The target was a cytoplasmic protein from Prevotella, or possibly one domain of it.

Target sequence: MDGPDSDRILRKAHARSIRNKEQVEQSKICGCFSCCRIFPPSEITDYIPDEPPTAVCPYCNIDSVIGDASGFPITKEFLKKMKKRWF

Starting antibody Fv, numbered sequentially along each chain: VH: EVQLVQSGAEVKKPGSSVKVSCKASGGSFSDHAVSWVRQAPGQGLEWMGGIIPVLGRANYAQKFQGRVTITADESTSTAYMELSSLRSEDTAVYYCARAGEGPNLGFFQALSWGQGTLVTVSS VL: NFMLTQPHSVSESPGKTVTISCTRSSGDIGSSNVYWYQQRPGSAPTTVIYRDSERPSGVPDRFSGSIDSSSNSASLTISGLKTEDEADYYCQSLDLSLASAVFGGGTKLTVL

This is the structural model for those sequences.
Amino acid sequence: MDGPDSDRILRKAHARSIRNKEQVEQSKICGCFSCCRIFPPSEITDYIPDEPPTAVCPYCNIDSVIGDASGFPITKEFLKKMKKRWF
Amino acid sequence: EVQLVQSGAEVKKPGSSVKVSCKASGGSFSDHAVSWVRQAPGQGLEWMGGIIPVLGRANYAQKFQGRVTITADESTSTAYMELSSLRSEDTAVYYCARAGEGPNLGFFQALSWGQGTLVTVSS
Amino acid sequence: NFMLTQPHSVSESPGKTVTISCTRSSGDIGSSNVYWYQQRPGSAPTTVIYRDSERPSGVPDRFSGSIDSSSNSASLTISGLKTEDEADYYCQSLDLSLASAVFGGGTKLTVL
Repeated sequence: MDGPDSDRILRKAHARSIRNKEQVEQSKICGCFSCCRIFPPSEITDYIPDEPPTAVCPYCNIDSVIGDASGFPITKEFLKKMKKRWF
Repeated sequence: EVQLVQSGAEVKKPGSSVKVSCKASGGSFSDHAVSWVRQAPGQGLEWMGGIIPVLGRANYAQKFQGRVTITADESTSTAYMELSSLRSEDTAVYYCARAGEGPNLGFFQALSWGQGTLVTVSS
Repeated sequence: NFMLTQPHSVSESPGKTVTISCTRSSGDIGSSNVYWYQQRPGSAPTTVIYRDSERPSGVPDRFSGSIDSSSNSASLTISGLKTEDEADYYCQSLDLSLASAVFGGGTKLTVL
């Protein structure tokens, strides 16, 4: 997925990685676009105290978690694209 | 594109504090991480920490935890780094650096660098 | 946590090509992106490669970056060397376990 429209998708998905406690808790699965691991929201133990709070990846401790309730695909392929764009 | 202009050189005594500023111009400030990196004379680059201004969150390298405070003022597009309890080994050039577009907290992705601020700690 | 190891110095003649290595001591080099910075004497660093192999605007295409998973390393390659390329070069990656940046020790490039 290349070009300006694909970059818009990656920017919109990135916006779902901050202040996302409610959306993450509504999700069935979550993914981290730093370490590219996929996990249920029940594994998340830490939140940065933003308003509202921001989820922290339980494996790599980076605030780069997105949940499937965001409408973005929680797949290894998508998380790797996100990693390459943001990291 | 984005320019980072830092405050001027400082001479400090051991035990005191220094606060270095980094003013951004020519682009968005609030949603880009600003990191601080130092370089002692003849040595390599060392990451100290960073902040995402819109979130007001800072993250610090373990070595500097407790001595460094990084803040941002969105109204002036300026980040600050304050280092306390200065020692002679804190003599270094201090750089700010900024990501090109919105990375998350805690990671260094420098596309723009400030000019550096020499801090000399001597008695 | 891990270290990034670079050669202390490299040298080569104008017009030739050099490669500067950056070897990760533990964990996979591909687990996070690698960045390269150029620092001329007395100057601030500038970014010449980001996200393994991408060049910022204004960086000539004779600068290239690559990843070699088999040697667990990244490389900066500079072709068509010019005297202005004489500088210190630093690689940098992310330590995911510490949420922190890791710099290599730096490589002094001399153009003779």

All structures and binding outcomes described here were predicted by computer, and none was measured.

The first step changed light alanine 99 to isoleucine, and the predicted effect on binding was a probable wash. Alanine, in CDR-L3, had only grazed target Ile62, whereas isoleucine packed against it. The added hydrophobic contact brought no evident benefit, and the starting design remained the parent sequence.

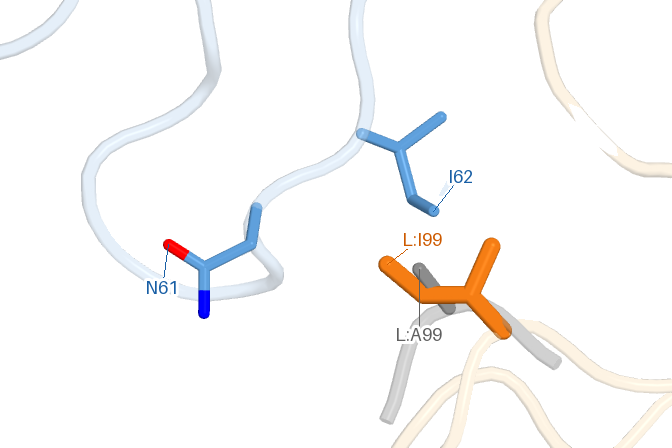
Light alanine 99 (gray) to isoleucine (orange), with target Asn61 and Ile62 in blue. Dashes in these pictures mark polar contacts in a single prediction; the text follows the consensus of the predictions, so the two can differ.

A variant combining heavy proline 103 to arginine with heavy phenylalanine 107 to asparagine was set against the parent sequence, and its predicted binding was superior. In CDR-H3, proline had scarcely reached target His14 and Trp86. Arginine formed salt bridges with target Asp50 and Asp63, lay against Ile18 and hydrogen-bonded through its backbone to His14. Asparagine exchanged the phenyl ring's packing on target Ile62 and Phe87 for a hydrogen bond to the Trp86 backbone, a bond that heavy Gln109 lost. The pose shifted, and heavy Asn104 gained contact with target Phe33 and Phe87. Charge pairing plausibly helped, but neither mutation was tested alone. Both were carried forward.

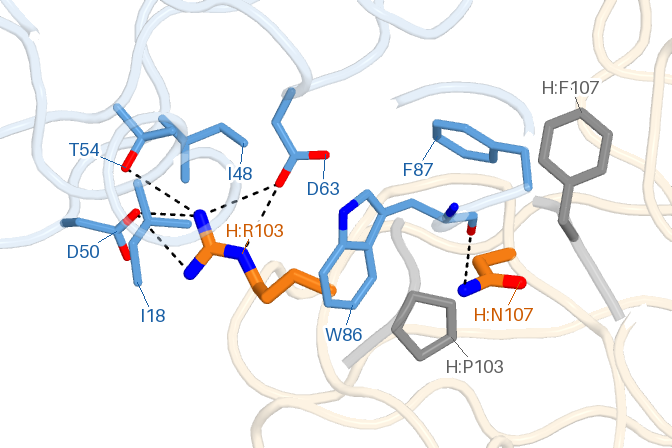
Heavy proline 103 to arginine and phenylalanine 107 to asparagine, the old binder superposed on the new pose, with target Ile18, Asp50, Asp63, Trp86 and Phe87.

When heavy asparagine 107 was changed to tryptophan, predicted affinity fell. The indole rested on target Phe87, but the hydrogen bond to the Trp86 backbone disappeared, and heavy Asn104 and Leu105 each lost some packing. The bulky ring may have disturbed its loop, and asparagine was retained.

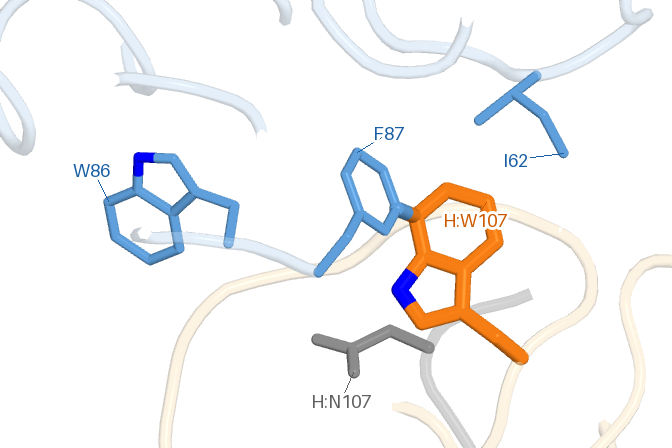
Heavy asparagine 107 to tryptophan, with target Ile62, Trp86 and Phe87.

With light leucine 96 changed to tyrosine, the modelled interaction lost strength against the parent sequence. This CDR-L3 position kept its contact with target Phe87 and added Lys83. New hydrogen bonds formed elsewhere, but light Asn33 lost its backbone pairing with target Phe87, heavy Arg103 its salt bridge to Asp63, and heavy Asn104 its contact with Phe33.

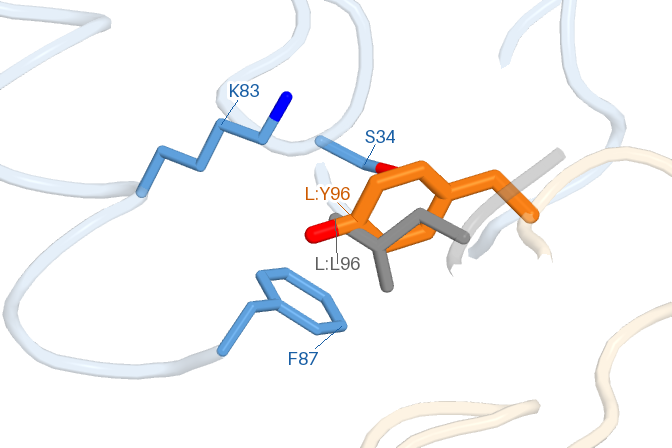
Light leucine 96 to tyrosine, with target Ser34, Lys83 and Phe87.

Carrying light arginine 51 to glutamine together with light leucine 96 to tyrosine, the binder was impaired in predicted binding. In CDR-L2, glutamine replaced a like-charge contact with target Arg85 by a hydrogen bond to that residue's backbone. Tyrosine, like leucine, packed against target Phe87, and light Asn33 again lost its backbone pairing. Any relief of repulsion was apparently too small to offset the tyrosine.

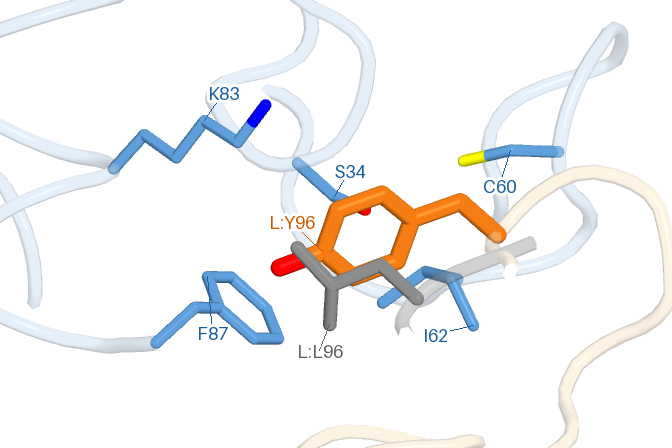
Light leucine 96 to tyrosine, with target Ser34, Cys60, Ile62, Lys83 and Phe87.

The next step took light asparagine 33 to proline. Relative to the parent sequence, computed affinity was lowered. From CDR-L1, asparagine had hydrogen-bonded to the backbone of target Lys84 and paired its own backbone with that of Phe87. Proline packed against both but made neither bond, as might be expected of a residue lacking both a polar side chain and a backbone NH.

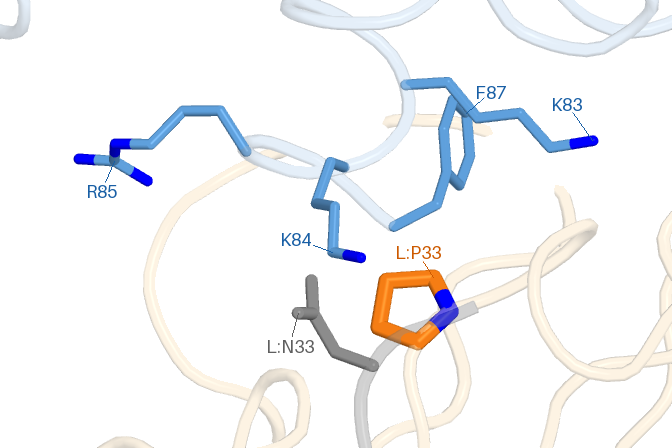
Light asparagine 33 to proline, with target Lys83, Lys84, Arg85 and Phe87.

For light serine 31 to arginine, the prediction was a probable large impairment. Serine had lain at the edge of contact with target Lys83, whereas arginine hydrogen-bonded to target Thr45 in a different binding pose. A long cation near target Lys83 and Lys84 may have disfavored the original arrangement.

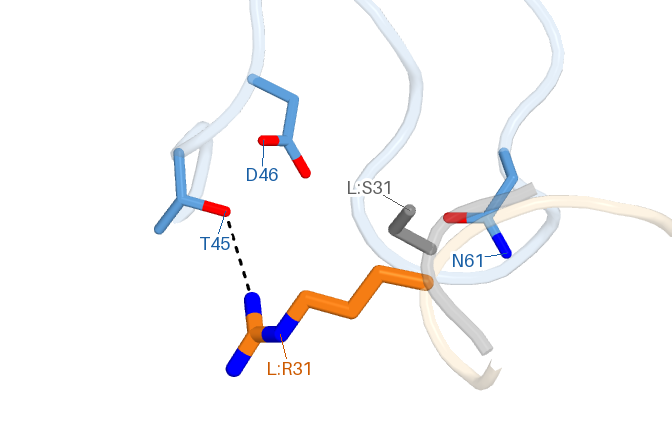
Light serine 31 to arginine, the old binder superposed on the new pose, with target Thr45, Asp46 and Asn61.

The light leucine 96 to tryptophan variant was compared with the parent sequence, and its computed binding was inferior. Both side chains packed against target Phe87. As with tyrosine, however, light Asn33 lost its backbone pairing and heavy Asn104 left target Phe33, suggesting that a large ring fitted only at a cost elsewhere.

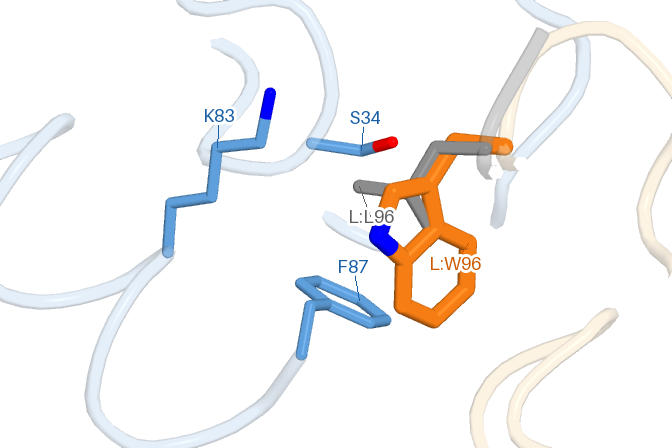
Light leucine 96 to tryptophan, with target Ser34, Lys83 and Phe87.

When light serine 31 was changed to aspartate, predicted affinity rose. Both residues merely brushed target Lys83, while heavy Arg103 lost its salt bridge to target Asp63, so the contacts did not explain the gain. Longer-range attraction to the target's lysines would fit both this result and that of arginine here. Light Asp31 entered the parent sequence.

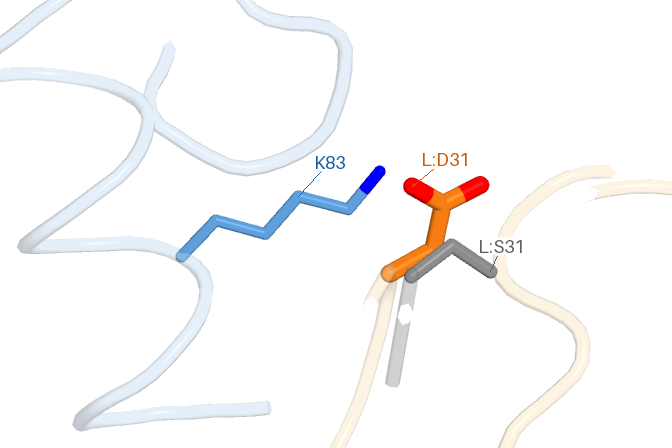
Light serine 31 to aspartate, with target Lys83.

With heavy glycine 102 changed to arginine and heavy asparagine 104 to aspartate, the modelled interaction lost considerable strength. Glycine had hardly touched the target; arginine reached target Ile18 but approached the positive Arg19. Aspartate kept asparagine's contacts with target His14 and Phe87, but lost the hydrogen bond to the Asp63 backbone and set a negative charge beside that acid. Either repulsion could have contributed, although heavy Arg103 regained its bridge to target Asp63.

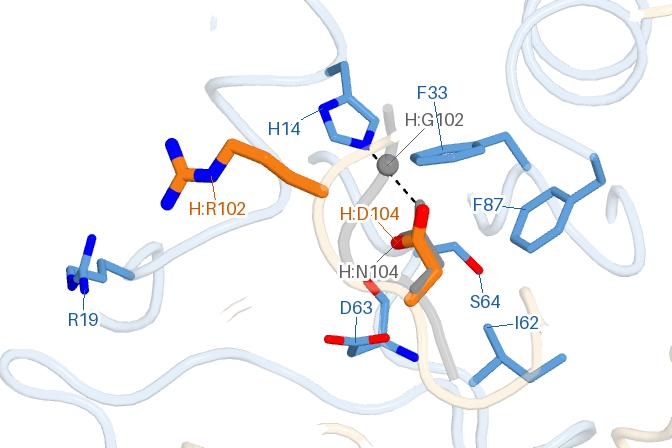
Heavy glycine 102 to arginine and asparagine 104 to aspartate, with target His14, Arg19, Asp63 and Phe87.

Carrying heavy leucine 105 to aspartate, the binder was severely impaired in predicted binding. Leucine had packed against target Ile62 and Asp63 and hydrogen-bonded to the latter through its own backbone. Aspartate made only a glancing contact with target Trp86. A carboxylate was presumably ill suited to a surface both hydrophobic and acidic.

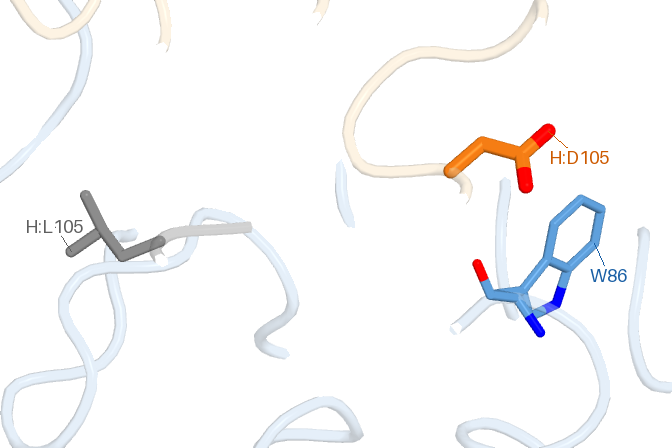
Heavy leucine 105 to aspartate, the old binder superposed on the new pose, with target Trp86.

Another step took heavy leucine 105 to lysine. Expected affinity was neither appreciably raised nor lowered. Lysine preserved the packing on target Ile62 and the backbone bond to Asp63, and added a hydrogen bond to the Asn61 backbone. Its methylene chain probably stood in for leucine, which stayed in the parent sequence.

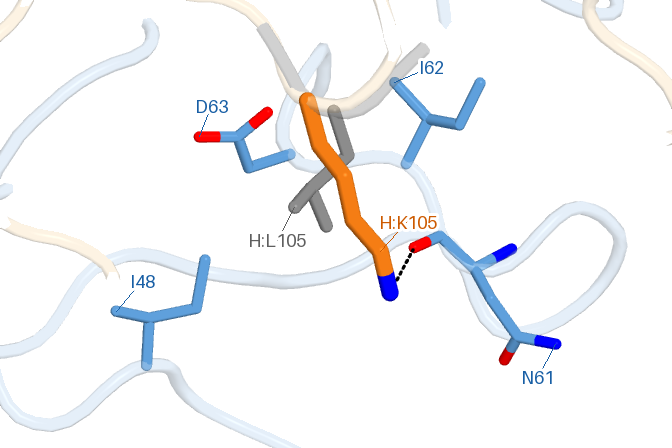
Heavy leucine 105 to lysine, with target Ile48, Asn61, Ile62 and Asp63.

For light leucine 96 to isoleucine, the prediction was a probable impairment. In the current parent sequence, leucine contacted target Ser34, Ile62, Lys83 and Phe87, whereas isoleucine kept only Lys83. Because the two are isomers, the loss pointed to shape, with branching nearer the backbone apparently spoiling the fit.

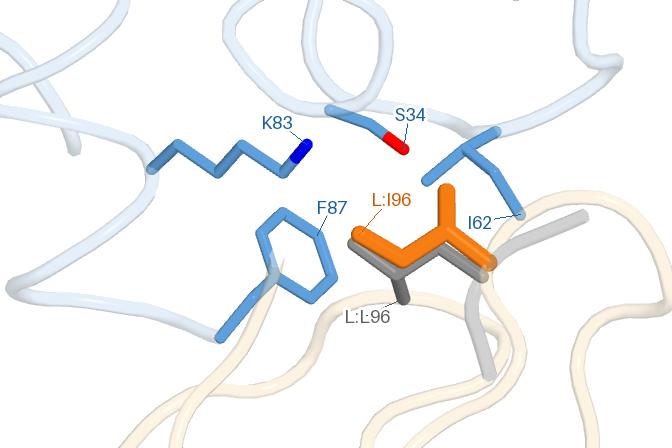
Light leucine 96 to isoleucine, with target Ser34, Ile62, Lys83 and Phe87.

A variant joining light glycine 30 to alanine with light asparagine 33 to aspartate was set against the parent sequence, and its predicted binding was far inferior. Glycine's backbone had hydrogen-bonded to target Lys84, but alanine made no stable contact. Aspartate kept the interactions with target Phe87 and gained a salt bridge to Lys84, while losing the bond to that lysine's backbone. Heavy Asn107 and light Leu94 also came away from target Phe87. The loop may have needed glycine's flexibility, though the two mutations were not separated.

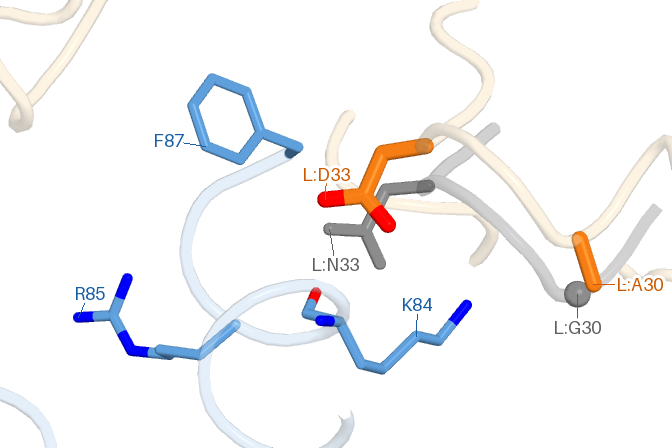
Light glycine 30 to alanine and asparagine 33 to aspartate, with target Lys84, Arg85 and Phe87.

When light serine 32 was changed to valine, computed affinity rose. Serine had only skirted target Lys84 and Phe87, whereas valine packed against Phe87 and hydrogen-bonded through its backbone to Lys84. Light Asp31 now formed a salt bridge with target Lys83, though light Arg51 lost its packing on Arg85. The small hydrophobic group may have seated CDR-L1 more closely, and the mutation was carried forward.

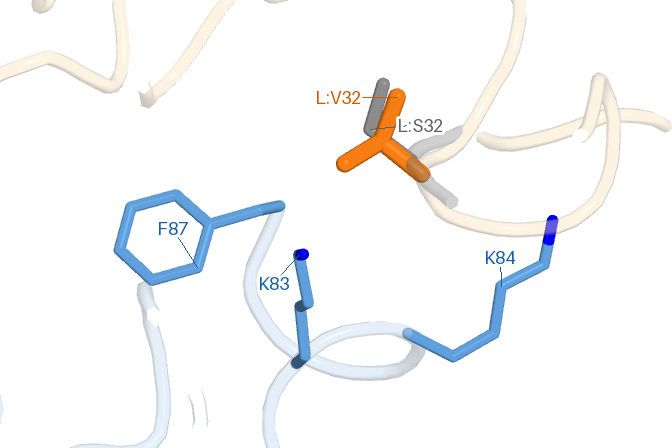
Light serine 32 to valine, with target Lys83, Lys84 and Phe87.

With light leucine 96 changed to phenylalanine, the modelled interaction weakened relative to the parent sequence. The ring retained target Ser34, Lys83 and Phe87 but lost Ile62. Despite new hydrogen bonds elsewhere, light Asp31 lost its salt bridge, light Val32 its packing and light Asn33 its backbone pairing. An aromatic residue here again seemed to unsettle CDR-L1, and leucine was kept.

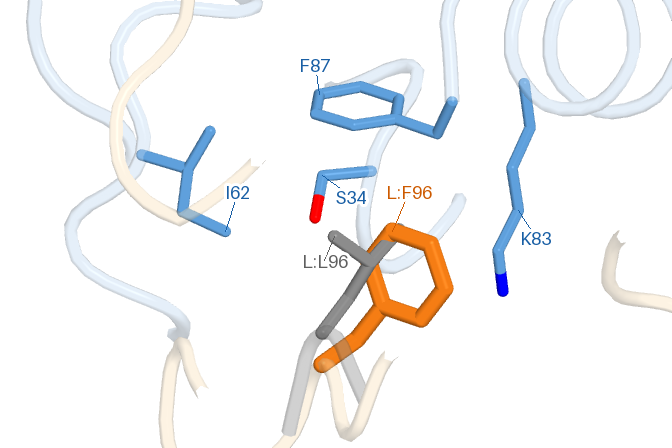
Light leucine 96 to phenylalanine, with target Ser34, Ile62, Lys83 and Phe87.

The best design overall carried heavy Arg103 and Asn107 with light Asp31 and Val32. It was predicted to bind far better than the starting design, with a confidently modelled interface.

Final sequence: VH: EVQLVQSGAEVKKPGSSVKVSCKASGGSFSDHAVSWVRQAPGQGLEWMGGIIPVLGRANYAQKFQGRVTITADESTSTAYMELSSLRSEDTAVYYCARAGEGRNLGNFQALSWGQGTLVTVSS VL: NFMLTQPHSVSESPGKTVTISCTRSSGDIGDVNVYWYQQRPGSAPTTVIYRDSERPSGVPDRFSGSIDSSSNSASLTISGLKTEDEADYYCQSLDLSLASAVFGGGTKLTVL

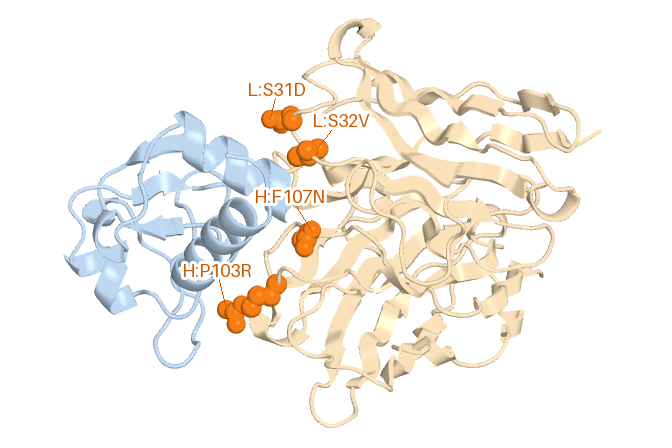
The final complex, with the target pale blue, the binder pale orange and side chains that differ from the start as orange spheres.

The predictions favored a binder that surrounded target Phe87 and matched the charges on either side of the site. Light Val32, Asn33, Leu94 and Leu96 and heavy Asn104 and Asn107 all packed against that residue. The target's basic residues were met by acids, with light Asp31 at Lys83, light Asp52 at Lys84 and heavy Glu101 at Arg11 and Arg85. Its acidic loop was met by heavy Arg57 at Asp46 and heavy Arg103 at Asp50. Light position 96 was best served by leucine, light 32 by a small hydrophobic residue, and heavy 105 by leucine or lysine, either able to lie against target Ile62.

The predictions disfavored aromatic rings or isoleucine at light 96, tryptophan at heavy 107, and changes that cost the hydrogen bonds of light Gly30 and Asn33. They also weighed heavily against charges placed near like charges on the target, as with arginine at light 31, aspartate at heavy 105, or heavy Arg102 and Asp104 together.